Designing a minibinder for the molybdopterin synthase sulfur carrier subunit

A phenylalanine stood out from a strand of our target, the molybdopterin synthase sulfur carrier subunit of Gammaproteobacteria. It shared the site with a second phenylalanine, two helical arginines and a loop near the chain's end.

The target: MIQVNYFARYRELLGSEQETLQWEPALASLRDLRERLVSRGELWAQTLGQANLMCARNQALCTLDEPLCDGDDIAFFPPVTGG

The starting binder, 71 residues long: SEEERKRAVKEAVDLLLTLKENPDAPEEERERKIRRLRELLKRLGGSNRFVRSTFKRVFPSEYDRYFESLQ

A model of the two together, with the target as the first chain:
């Protein structure tokens, strides 16, 4: 099982702060996980489909190329832009 | 407890990101969130890696001042 956490406007738009998913071999990276979530429908695609979203694996900031393992705690949050 | 710590970590990260995303939010709302964030940071003792790295990423100048003041 993988735990996925959503922060800031992702949490607000999706109406959920976390969910649990079953890990499977096709979910080999955070990129694969993001693509799976985006495929759920228009809301998910519009929310998580930005190429520069930020992510963390087991509370360490990382990129979408990070390997995903069964038991991981994943976070997605909107990109930080300088003001 | 560990569950309370995990919840506090998530709330602190969420507040940091929300404050960054909403620079135009009403001042009273921002002040309330900043006060809550300061409480969480004090409870966490300034040592949580996820909170620190997020804080440094979204507010680097404030990060330096805040952690200097925790000495």
């Amino acid at each position: 099982m993988i735990q996925v956490n959503y922060f800031a406007r992702y949490r607000e738009l999706l109406g959920s702060e976390q969910e649990t998913l079953q890990w499977e071999p096709a979910l080999a990276s955070l990129r694969d996980l993001r693509e799976r979530l985006v495929s759920r429908g228009e809301l998910w695609a519009q929310t998580l489909g930005q190429a520069n979203l930020m992510c963390a694996r087991n509370q360490a900031l990382c990129t979408l190329d990070e390997p995903l393992c069964d038991g991981d705690d994943i976070a997605f949050f909107p990109p930080v832009t300088g003001g | 407890s560990e569950e309370e710590r995990k919840r506090a970590v998530k709330e602190a990260v969420d507040l940091l990101l929300t404050l960054k995303e909403n620079p135009d939010a009403p001042e009273e709302e921002r002040e309330r969130k900043i006060r809550r964030l300061r409480e969480l940071l004090k409870r966490l003792g300034g040592s949580n890696r996820f909170v620190r790295s997020t804080f440094k990423r979204v507010f680097p100048s404030e990060y330096d001042r805040y952690f200097e003041s925790l000495q």

All structures and binding effects here were computed, and none was measured.

At the start, the binder's first helix lay across target Phe7 and reached Arg9 and Arg11, while its third helix met target Met54, Gln59, Phe77 and Val80. Each trial altered the current lead, the best design so far, and only improvements were carried forward.

Against the starting design, F50N with R57S sharply lowered predicted affinity. In the binder's third helix, Phe50 had rested on target Ala56, Gln59 and Phe77, and Arg57 on target Met54. The variant could not be placed reliably, perhaps because small polar side chains covered this largely nonpolar patch poorly.

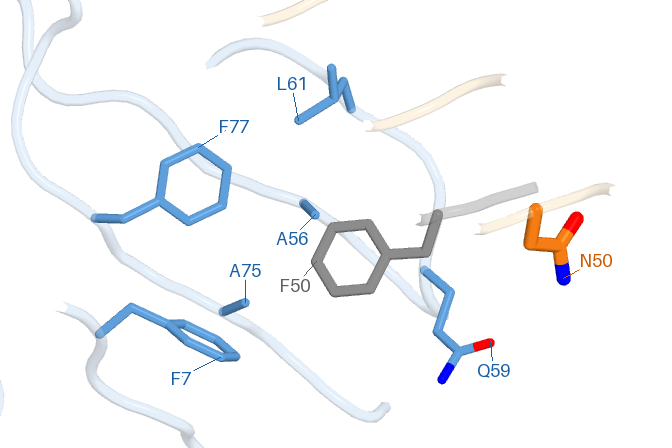
F50N, overlaid on the earlier pose, with the old side chain gray, the new one orange, and target residues including Ala56, Gln59 and Phe77 blue. Here and below, any dashes link polar atoms that lie close in one sampled model; only those that persist from model to model count as bonds in the text.

The next pair, K20L with R57L, left the modelled interaction about as strong as before, so neither change was kept. Leucine at binder position 20 met target Val80, as lysine had, while position 57 exchanged target Met54 for Val80.

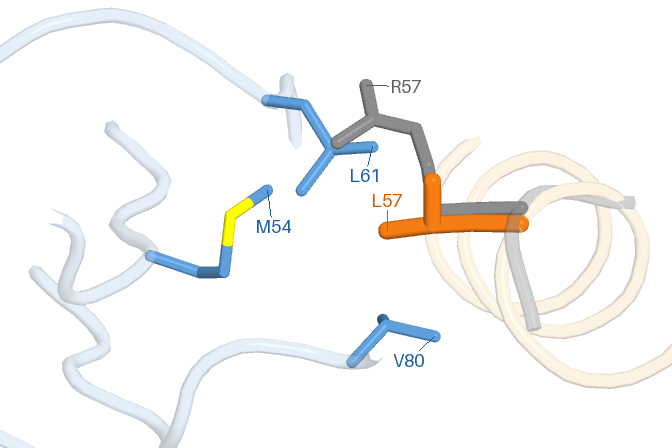
R57L beside target Met54, Leu61 and Val80.

For K10Q with D14T, the prediction came back far worse. In the first helix, binder Lys10 had hydrogen-bonded to target Asn5, while Asp14 had bonded to the backbone of target Ala8 and formed a salt bridge with Arg11. Both charges were now gone, which may explain why no dependable arrangement emerged.

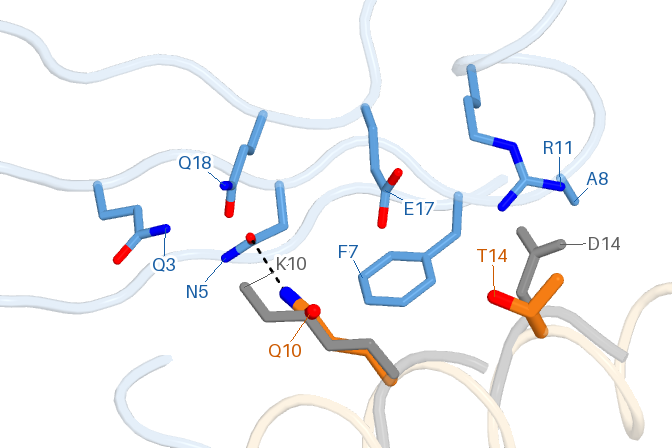
K10Q and D14T near target Asn5, Phe7, Ala8 and Arg11.

With E21V and S53D introduced, predicted affinity fell. Binder Glu21 had engaged both the charge and the backbone of target Arg9 and leaned on Pro78. Valine, with no polar group to offer, only grazed Arg9. Binder position 53 brushed target Leu61 before and after, making the lost glutamate the likelier cause.

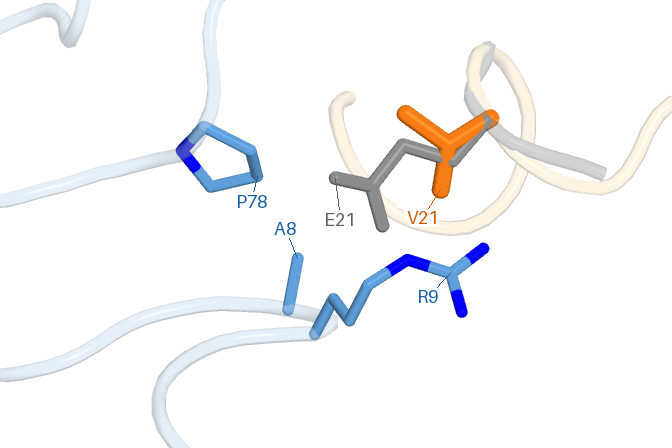
E21V beside target Ala8, Arg9 and Pro78.

When V13I and E21P went in, the modelled complex was weaker. Binder Ile13 reached target Phe77 as well as Phe7, but Pro21 made no lasting contact, and binder Asp14 slipped off Phe7. Proline removed the salt bridge to target Arg9 and may also have strained the helix.

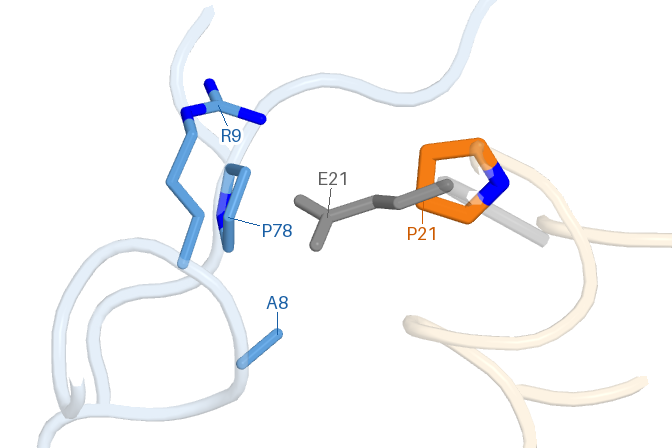
E21P beside target Ala8, Arg9 and Pro78.

Relative to the current lead, D14Y with T54Y greatly lowered computed affinity, leaving the binder's placement uncertain. Tyrosine could not reproduce the salt bridge of binder Asp14, and a ring in place of Thr54, which had skimmed target Leu61, may have crowded the interface.

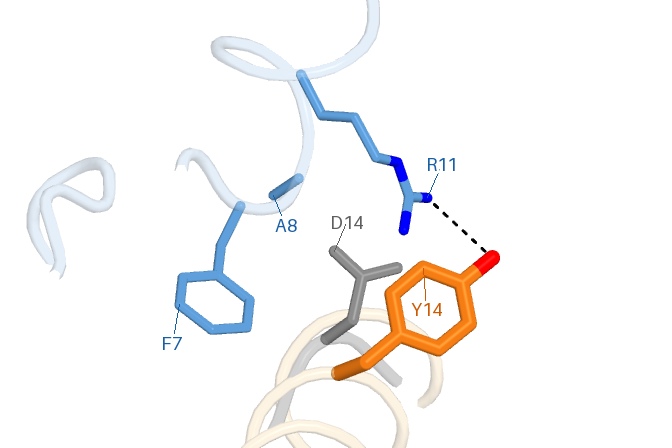
D14Y near target Phe7, Ala8 and Arg11.

K20F with V58Y left the predicted interaction essentially unchanged in strength. Binder Phe20 stayed against target Val80, and Tyr58 extended beyond Val80 to target Phe77 and Pro79, hydrogen-bonding to the backbone of Pro78. Those richer contacts did not explain the flat result, and the starting design remained the current lead.

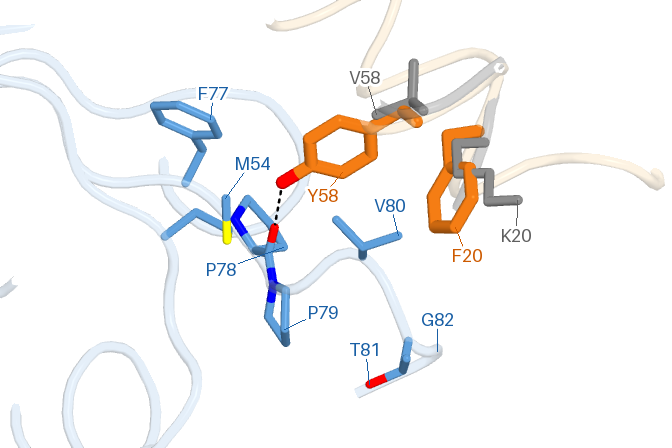
V58Y and K20F near target Phe77, Pro78, Pro79 and Val80.

For R57L with V58A, the prediction came back better, and both changes were kept. Binder Leu57 left target Met54 for Leu61 and Val80, natural nonpolar partners, while Ala58 scarcely reached Val80. R57L had brought no gain alongside K20L, so perhaps a smaller neighbour helped the leucine settle.

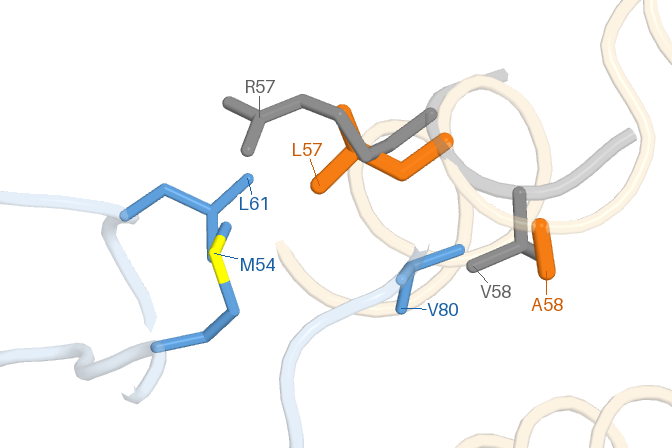
R57L and V58A beside target Met54, Leu61 and Val80.

With K6Q and F67A introduced, predicted affinity rose, giving a new current lead. Binder Lys6 had lacked a steady partner, whereas glutamine's amide hydrogen-bonded to target Gln59. Binder Lys20 also gained a bond to the backbone of target Thr81. Position 67, in the binder's fourth helix, stayed off the interface, though an indirect effect remained possible.

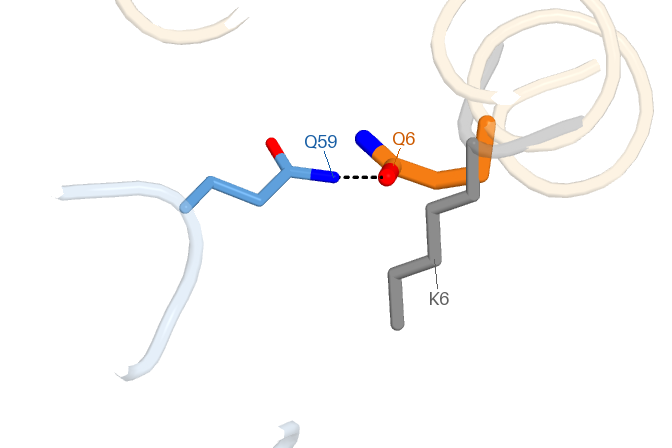
K6Q beside target Gln59.

When N48S and T54I were added, the modelled complex was tighter, and both joined the current lead. Binder Ile54 settled against target Phe77, where threonine had made no stable contact. In the binder's loop, position 48 lost a faint touch on target Gln59, and nearby Arg49 lost a bond to the backbone of target Asn58. The new hydrophobic contact plausibly outweighed those losses.

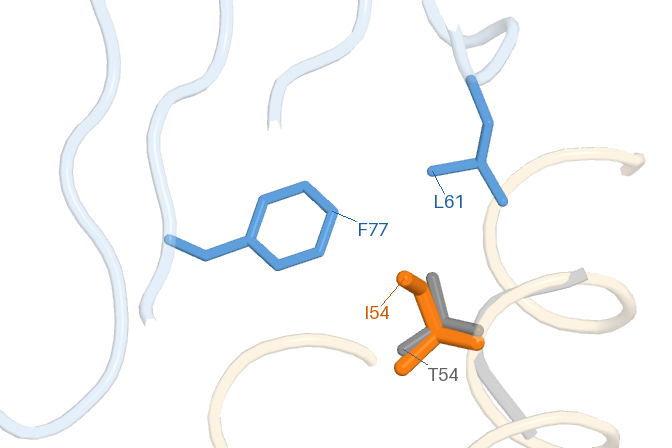
T54I beside target Leu61 and Phe77.

Against that current lead, E21Q with F50H steeply lowered predicted affinity. Binder Gln21 kept the backbone bond to target Arg9 but lost the salt bridge. Binder His50 bonded to the backbone of target Gln59 while giving up Phe7, Ala56 and Phe77. Similar shapes apparently could not replace charge and hydrophobic surface.

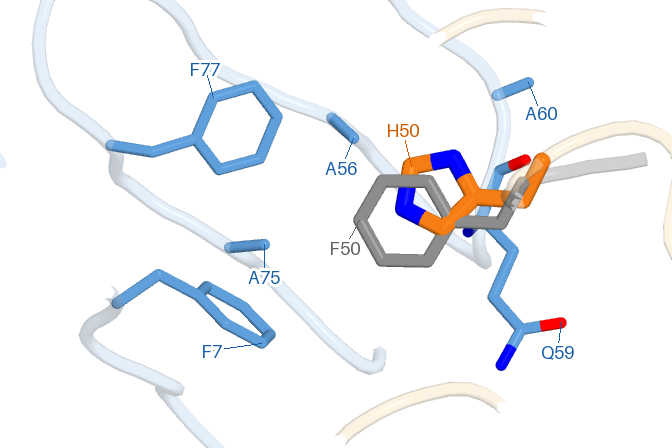
F50H near target Phe7, Ala56, Gln59 and Phe77.

V13L with L57F greatly weakened the computed interaction. The new side chains kept their respective target partners, Phe7 and Val80, but binder Phe50 traded target Phe7 for Leu61, and binder Ser53 lost Leu61. Extra bulk may have disturbed the fit, although these shifts hardly explained so large a drop.

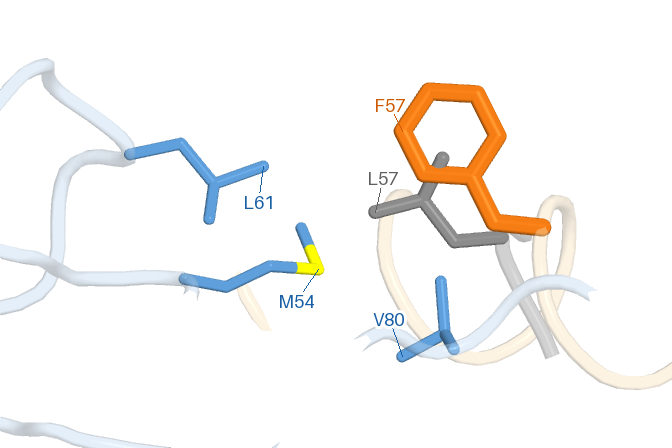
L57F beside target Met54, Leu61 and Val80.

For L17V with F50T, the prediction was far worse. Binder Val17 gained target Ala8, Pro78 and Val80 but lost Phe7. Binder Thr50 held only target Gln59, and Glu21 lost its backbone bond to target Arg9. As with histidine, a hydrogen bond from position 50 seemed a poor exchange for the phenyl ring.

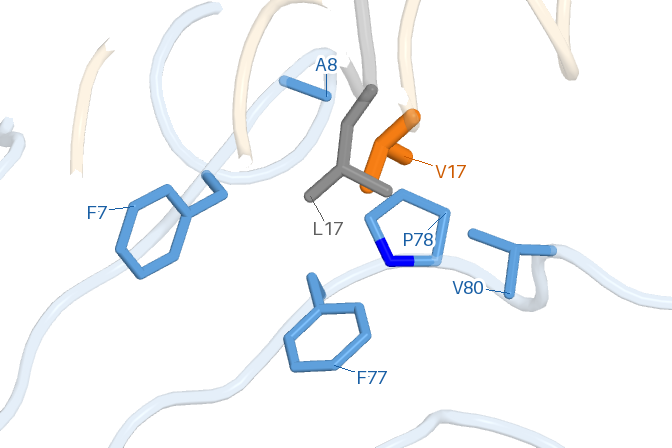
L17V among target Phe7, Ala8, Phe77, Pro78 and Val80.

With D14A and I54V introduced, expected affinity fell. Binder Ala14 still met target Phe7 but lost the polar links to Ala8 and Arg11, and the shorter Val54 only just reached target Phe77. Either loss could have mattered.

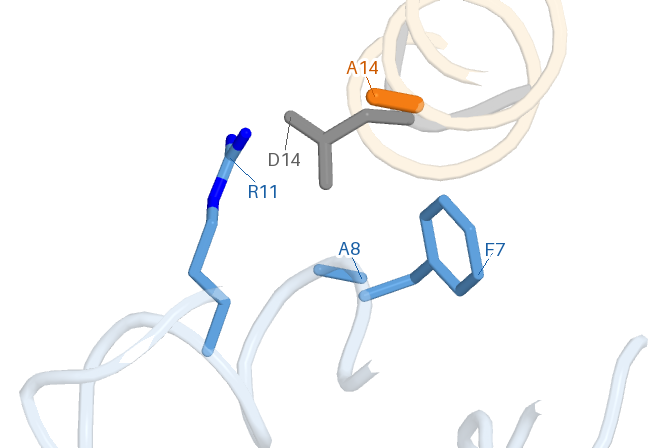
D14A near target Phe7, Ala8 and Arg11.

When V9A and F59A went in, the predicted complex was weaker. Binder position 9 only skimmed target Gln59, and loop position 59 had no regular partner, before or after. Yet binder Gln6 lost its hydrogen bond to Gln59, hinting that the larger side chains had supported the binder's own shape.

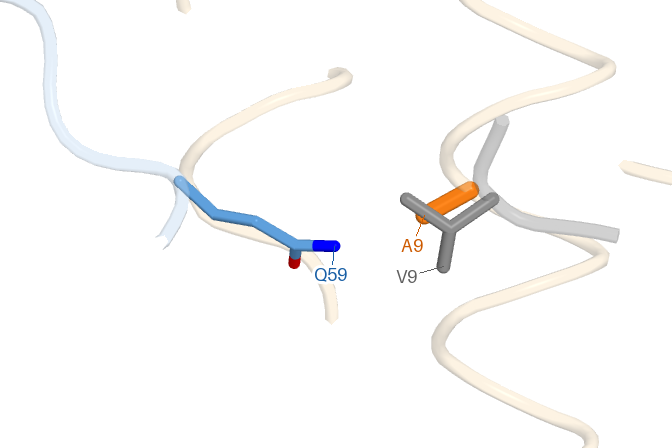
V9A beside target Gln59.

Compared with the current lead, V13I with D14M sharply lowered modelled affinity. Both residues touched target Phe7, but methionine offered neither aspartate's hydrogen bond nor its salt bridge. Binder Phe50 also came off target Phe7, and Leu57 off target Val80, suggesting a wider disturbance.

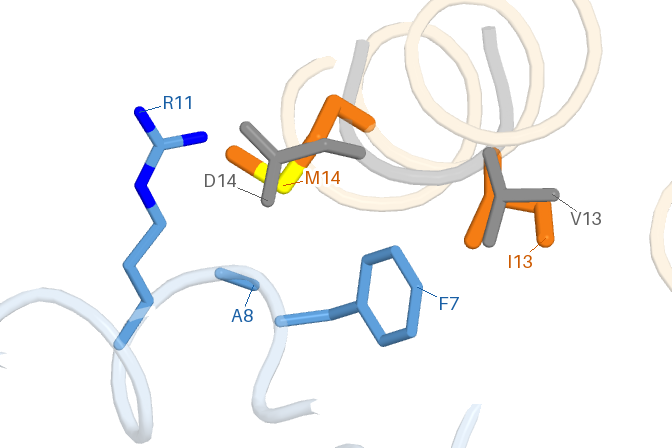
D14M and V13I near target Phe7, Ala8 and Arg11.

L17W with K20R severely weakened the predicted interaction. Binder Trp17 left target Phe7 and spread toward Pro78 and Val80, while Arg20 only grazed Val80 and Thr81. The whole binder shifted, losing hydrogen bonds from its Gln6 and Glu21, possibly because tryptophan was too large for the space.

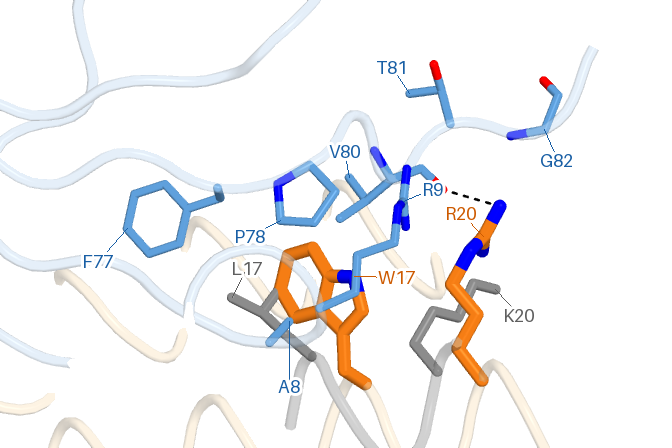
L17W and K20R near target Phe77, Pro78, Val80 and Thr81.

For D14E with F50S, the prediction was far worse, with no trustworthy placement. Serine removed the binder ring that had met target Phe7 and Phe77. Glutamate kept the charge at binder position 14 on a longer arm, and its own effect could not be separated.

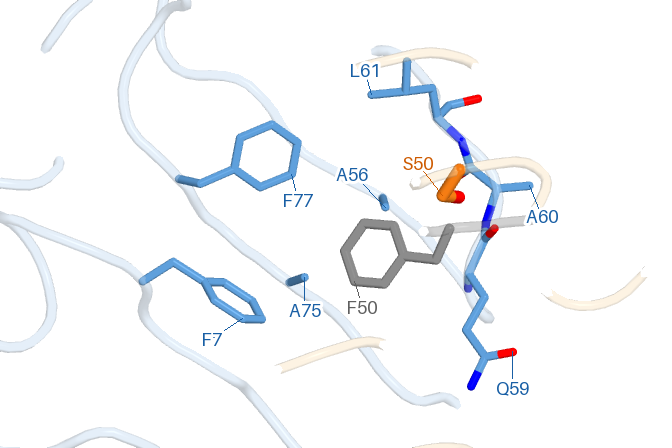
F50S near target Phe7, Ala56, Gln59 and Phe77.

The best design therefore carried K6Q, N48S, T54I, R57L, V58A and F67A, and was predicted to bind far better than the start, with a confidently modelled interface.

Its sequence: SEEERQRAVKEAVDLLLTLKENPDAPEEERERKIRRLRELLKRLGGSSRFVRSIFKLAFPSEYDRYAESLQ

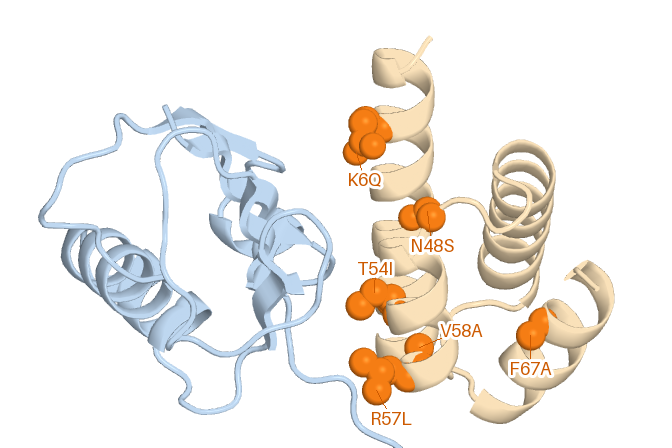
The whole final complex, with the target pale blue, the binder pale orange and the changed side chains as orange spheres.

So what did this target want? Changes always came in pairs, so preferences at single positions remained inferences. On the binder's first helix, the predictions favored modest nonpolar side chains, Val13 and Leu17, over target Phe7. Around them they favored polar anchors: Asp14 for target Arg11 and the Ala8 backbone, Glu21 for target Arg9, Lys10 for target Asn5 and Asp73, and Gln6 for target Gln59.

On the third helix, they favored a hydrophobic face, with Phe50 against both target phenylalanines, Ile54 on target Phe77, and Leu57, beside a small Ala58, on target Val80. They disfavored variants that removed either acidic anchor, made position 50 polar, enlarged position 13 or 17, or trimmed binder Val9 and Phe59 together.